Client: How does a nanobody grip a surface crowded with arginine and lysine, whose long, flexible side chains end in positive charges? That is the problem at this site, formed mostly of strands, on the Dictyostelium discoideum PH domain-containing protein DDB_G0287875.

Target: SKGKSGWLLRKRPGRYDKLYSVSKADKYLRLYENEDTDNDPLYELSLENSIIELKQDLHLQLTLGNSERYIFTHESESEIVSWAQELQATMN

Starting nanobody: AVQLQASGGGFVQPGGSLRLSCAASGFTFVGYQMGWFRQAPGKEREFVSLIDSAGRDYAYADSVKGRFTISRDNSKNTVYLQMNSLRAEDTATYYCARYEYMDDAFDIWGQGTQVTVSS

A model of the two together, with the target as the first chain:
Amino acid sequence: SKGKSGWLLRKRPGRYDKLYSVSKADKYLRLYENEDTDNDPLYELSLENSIIELKQDLHLQLTLGNSERYIFTHESESEIVSWAQELQATMN
Amino acid sequence: AVQLQASGGGFVQPGGSLRLSCAASGFTFVGYQMGWFRQAPGKEREFVSLIDSAGRDYAYADSVKGRFTISRDNSKNTVYLQMNSLRAEDTATYYCARYEYMDDAFDIWGQGTQVTVSS
């Protein structure tokens, strides 16, 4: 199946918040407090008209169509690269 | 020019309320996390509150939790701080600031607005 689920670190001033992240074919990235995705997500981010940028410090910048920005990273370099590829593919 | 203009400060009795505003210009406001800080005479500047770009996720210093509420109106390029149940120790100059993730720091600061809580 197409899609991706896993933990991402969301950048906040001086810290990161760990969010369970789910991308599916419906072009939304949903961010949850934990792996119990039966609960409502904390965020539902429309990927339509968004821009995905993987920065040189392995931070993934997501700019939504409404110009809101979200910055993510991961402890694993391969994982954050995989997320960038997945989100870009979902937007095609 | 990039600017942040804080306003809404004043004199208030303990237990009173004030609402601070911070109007932004010269940059894409909705793309930035924003914060409020304060500094009393002779003290270091301290963190008060933070709001994300969407206006959905907040942080507060322990000393103000339950009394202060941060919010933003992206259509007006403005961030707010509603301050309730004010105390003498809340007396300070309050500053708004823009967070720049590349530096992990607040890079643009307003000139501040004075809040004085005294009986």

Consultant: Those residues offer both charged tips and hydrocarbon stems as contact points. All structures and binding effects here are computed rather than measured, and may be mistaken. Numbering is sequential along each chain, with no antibody scheme.

Client: In the binder's CDR2, D52 forms a salt bridge with target R10 and a hydrogen bond to Y43. Is D52M neutral for binding?

Consultant: Yes, it is predicted to be about neutral, so the start remains the working design. The nanobody sits differently, with methionine against target D57 and L58, so this says little about the original salt bridge's worth.

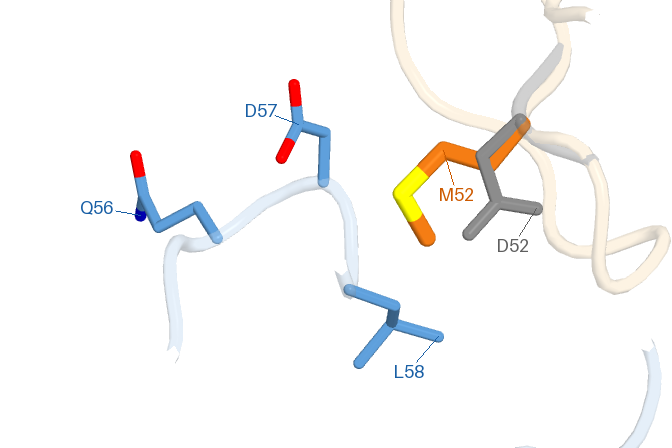
D52M near target Q56, D57 and L58, with the old binder laid onto the new pose, the old side chain gray, the new one orange and target residues blue. Throughout, dashed lines are the polar contacts of just the one model drawn; some don't hold up in repeat predictions, and the text doesn't count them.

Client: L50, also in CDR2, rests on target P13. True or false: L50W would boost affinity.

Consultant: True, predicted affinity rises greatly, and this variant becomes the working design. Tryptophan covers target R12 as well as P13, although binder Q33 loses its hydrogen bond to R12. The broad ring probably engages an arginine that leucine leaves unused.

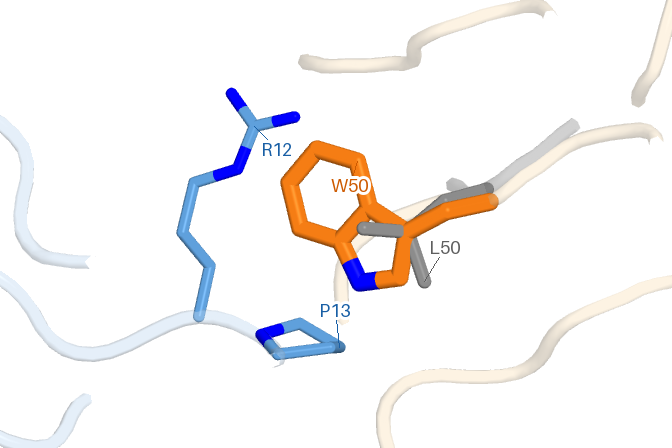
L50W beside target R12 and P13.

Client: G31 in CDR1 hydrogen-bonds through its backbone to target R69. What happens if we go with G31T?

Consultant: Predicted binding is roughly unchanged, so glycine stays. Threonine bonds to the target's S67 backbone and leans on R69, but binder Y32 loses its own contact with R69, which may cancel the gain.

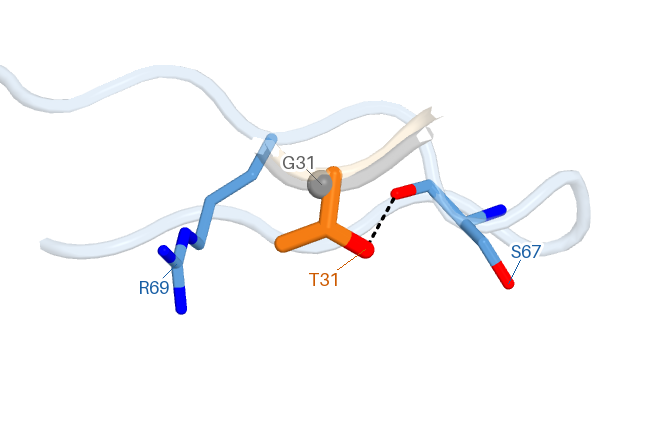
G31T beside target S67 and R69.

Client: M102 in CDR3 has no lasting contact with the target. Is M102L a neutral swap?

Consultant: Yes, neutral in the predictions, and it is set aside. Leucine reaches target Q56, and binder Y101 picks up target Q61 and R69. These added contacts don't explain the level result.

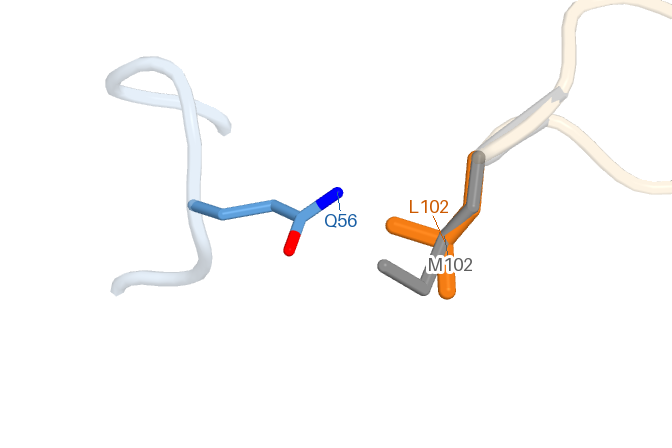
M102L beside target Q56.

Client: Back to binder G31 and its backbone bond to target R69. True or false: G31A would raise affinity.

Consultant: False; computed affinity stays level, and we keep glycine. Alanine preserves the bond and touches R69, but binder Y32 again lets go of that arginine. It looks like one contact traded for another.

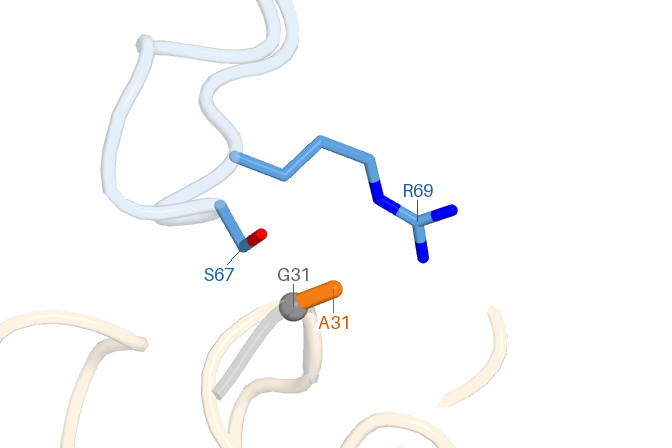
G31A beside target S67 and R69.

Client: T28 in CDR1 only grazes target S67. What does T28N do to binding?

Consultant: Nothing much is predicted, so threonine remains. Asparagine also just brushes S67, and although binder Y101 gains contact with target K11, position 28 seems too peripheral for this swap to matter.

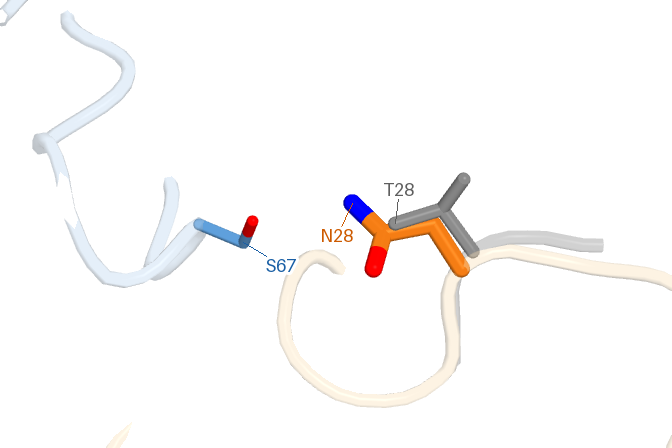
T28N beside target S67.

Client: V30 in CDR1 lies against target S67 and E68, while binder M102 still lacks a steady partner. Is V30S+M102R neutral?

Consultant: No, it is predicted to be beneficial, and both swaps enter the working design. Serine keeps contact with S67 but not E68, and arginine finds no stable partner. A small polar residue may suit this polar patch better than valine, but the contacts offer no clear explanation, and neither swap can be credited alone.

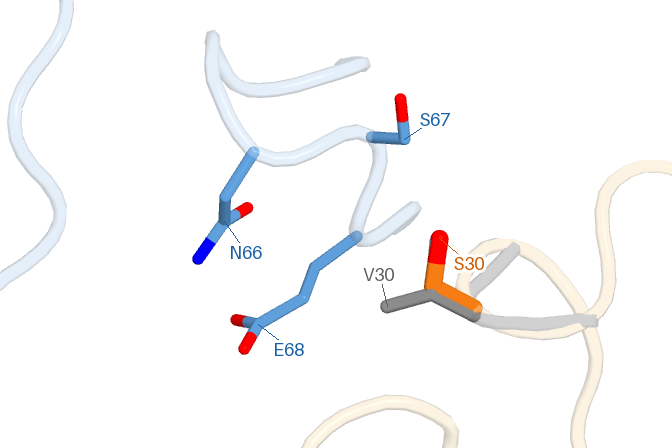
V30S beside target N66, S67 and E68.

Client: R56 in CDR2 hydrogen-bonds to the target's L42 backbone and lies on Y43. True or false: R56V would strengthen binding.

Consultant: False; modelled binding holds steady, and arginine stays. Valine keeps the Y43 contact without the hydrogen bond, and binder D52 also settles against that ring. Binder S30 and A54 lose packing, and binder D57 loses its salt bridge to target R12. The packing around Y43 may offset these losses.

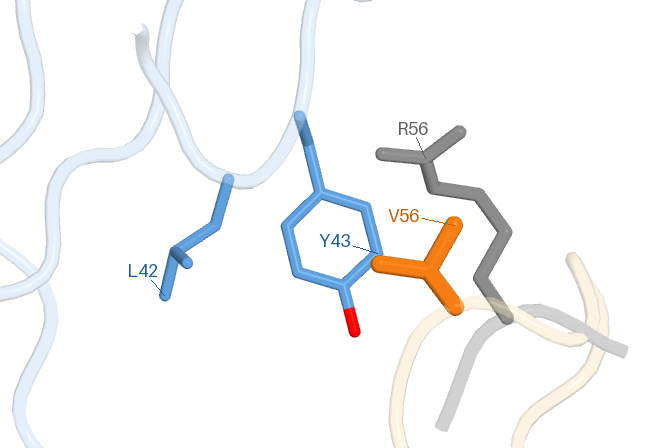
R56V beside target L42 and Y43.

Client: Take that same R56, on target L42 and Y43, together with CDR2's A59, which skims target R12. What happens with R56M+A59N?

Consultant: Predicted binding gets weaker, so the pair is dropped. Methionine stays on Y43 but cannot bond to the L42 backbone, and asparagine hardly reaches target R15. Binder A54 leaves target E68, while binder D52 and D57 gain arginine contacts. Valine loses the same backbone bond without a penalty, so that loss alone is an unlikely cause, and the blame can't be assigned to either swap.

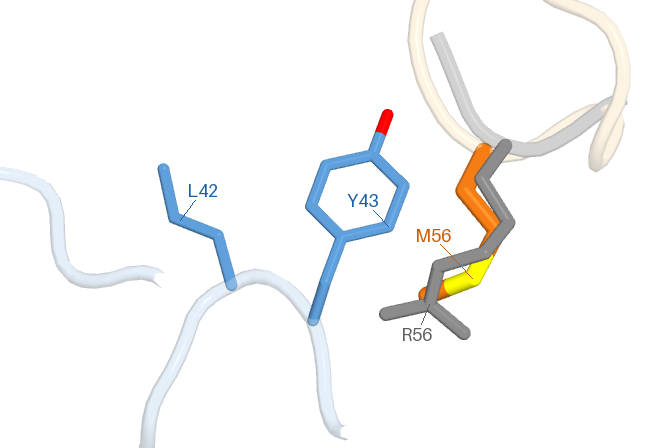
R56M beside target L42 and Y43.

Client: S53 in CDR2 bonds to the backbone of target R69, and binder A59 still only skims target R12. Is S53Q+A59E neutral as far as binding goes?

Consultant: No, the prediction improves, and this variant is the new working design. Glutamine keeps the backbone bond and extends over target E68 and Y70, while glutamate forms salt bridges with target R12 and R15. Binder D52 gains packing on target Y43, and binder A54 loses it on E68. Longer reach and complementary charge could both help, though their shares are unknown.

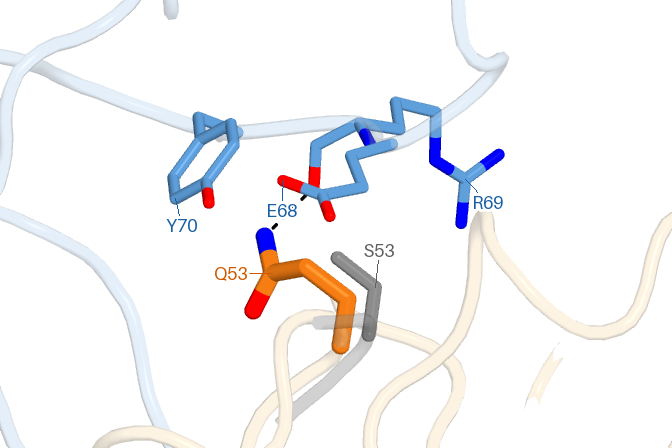
S53Q beside target E68, R69 and Y70.

Client: Binder W50 covers target R12 and P13. True or false: W50E would boost affinity.

Consultant: False; expected affinity is about the same, so the swap isn't adopted. Glutamate still touches P13 and pairs with target R12 and R15. Binder Q33 regains its bond to R12, D52 replaces binder D57 as the partner of target R10, and binder G31 loses its backbone bond. Charge pairing plausibly makes up for the missing ring.

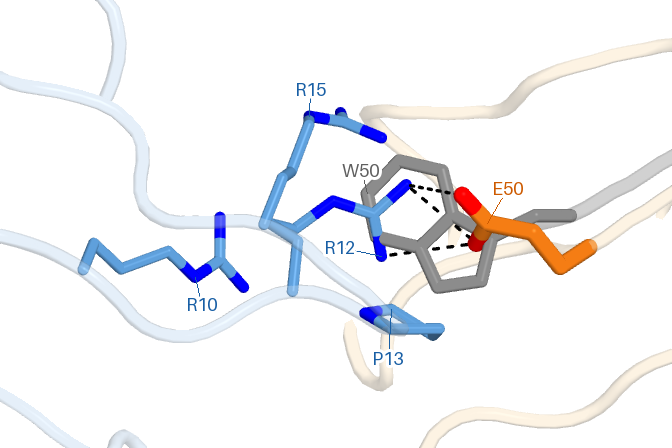
W50E among target R10, R12, P13 and R15.

Client: Binder G31 offers target R69 only a backbone bond. What happens if we go with G31E?

Consultant: Computed binding hardly moves, and glycine is retained. Glutamate forms a salt bridge with R69 and touches target S67, while binder D52 and Q53 gain arginine contacts. However, binder R56 loses its bond to target L42, D52 its packing on Y43, and Y32 its hold on R69. Threonine, alanine and glutamate all cost that Y32 contact, suggesting competition for one arginine.

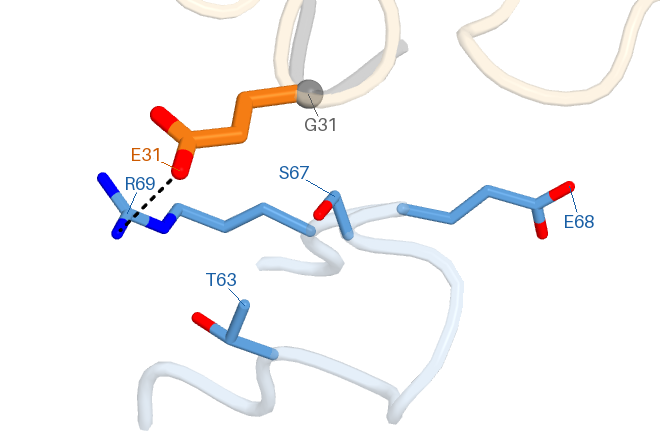
G31E among target T63, S67, E68 and R69.

Client: Return to the binder's W50 ring, over target R12 and P13. Is W50S a neutral change?

Consultant: Yes, it is predicted to be neutral, and the working design stands. Serine scarcely reaches R12, but the surrounding contacts shift as they do with glutamate, including the restored bond from binder Q33. Perhaps the ring matters less now that binder E59 is there to engage the nearby arginines.

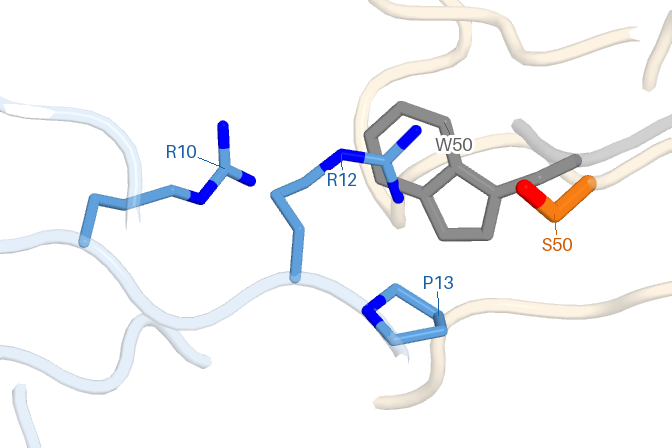
W50S beside target R10, R12 and P13.

Client: Starting again from W50 on target R12 and P13, true or false: W50D would increase affinity.

Consultant: True, predicted affinity goes up slightly, and aspartate is carried forward. It forms a salt bridge with R12 and gives up P13. Binder Q33 bonds to R12 and D52 pairs with target R10, while binder D57 loses its bridge to R10 and E59 its bridge to R12. Unlike glutamate and serine, aspartate leaves binder G31's backbone bond intact, which may contribute to its small edge.

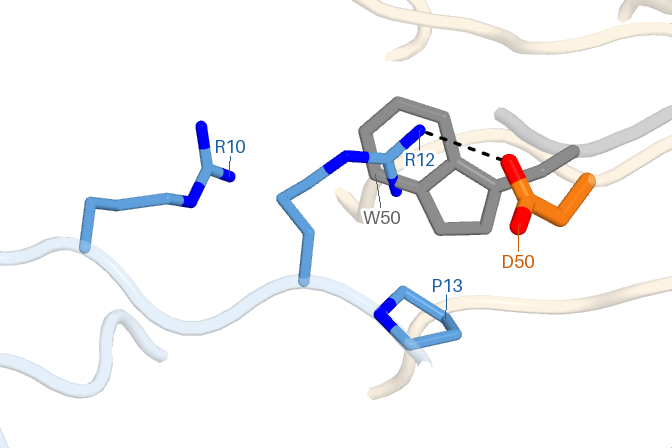
W50D beside target R10, R12 and P13.

Client: Which variant comes out best overall?

Consultant: The one carrying V30S+L50D+S53Q+A59E+M102R, which is predicted to bind far better than the start.

Its sequence: AVQLQASGGGFVQPGGSLRLSCAASGFTFSGYQMGWFRQAPGKEREFVSDIDQAGRDYEYADSVKGRFTISRDNSKNTVYLQMNSLRAEDTATYYCARYEYRDDAFDIWGQGTQVTVSS

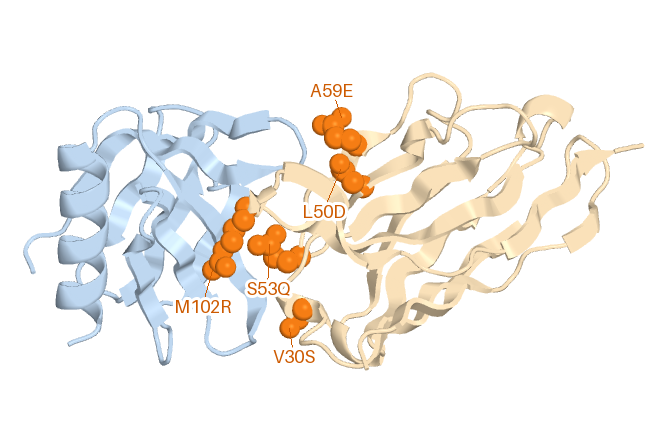
The whole final complex, with the target pale blue, the binder pale orange and side chains that differ from the start as orange spheres.

Client: So what does this target want from a binder?

Consultant: The predictions favor an acidic CDR2, with binder D50, D52, D57 and E59 facing target R10, R12 and R15. At position 50, tryptophan far outranks leucine in the starting design, but alongside the other retained swaps, serine and glutamate match tryptophan and aspartate edges past it. Surroundings seem to matter more than size there.

They also favor polar groups that meet the target's backbone: binder S30 to target N66, Q33 to K11, Q53 to R69 and D104 to G14, with D104 also pairing with K11. Aromatic rings supply packing, with binder Y32 on target R69, Y99 and F106 on P13, and Y101 on H59 and I71. The case for those rings, Q33 and D104 rests on modelled contacts alone, and S30, Q53 and E59 arrive only in paired swaps.

The combination to avoid is R56M+A59N, and D52M shifts the pose for no predicted benefit. Glycine suffices at binder position 31, where each larger residue tried gains its contact as a neighbor loses one.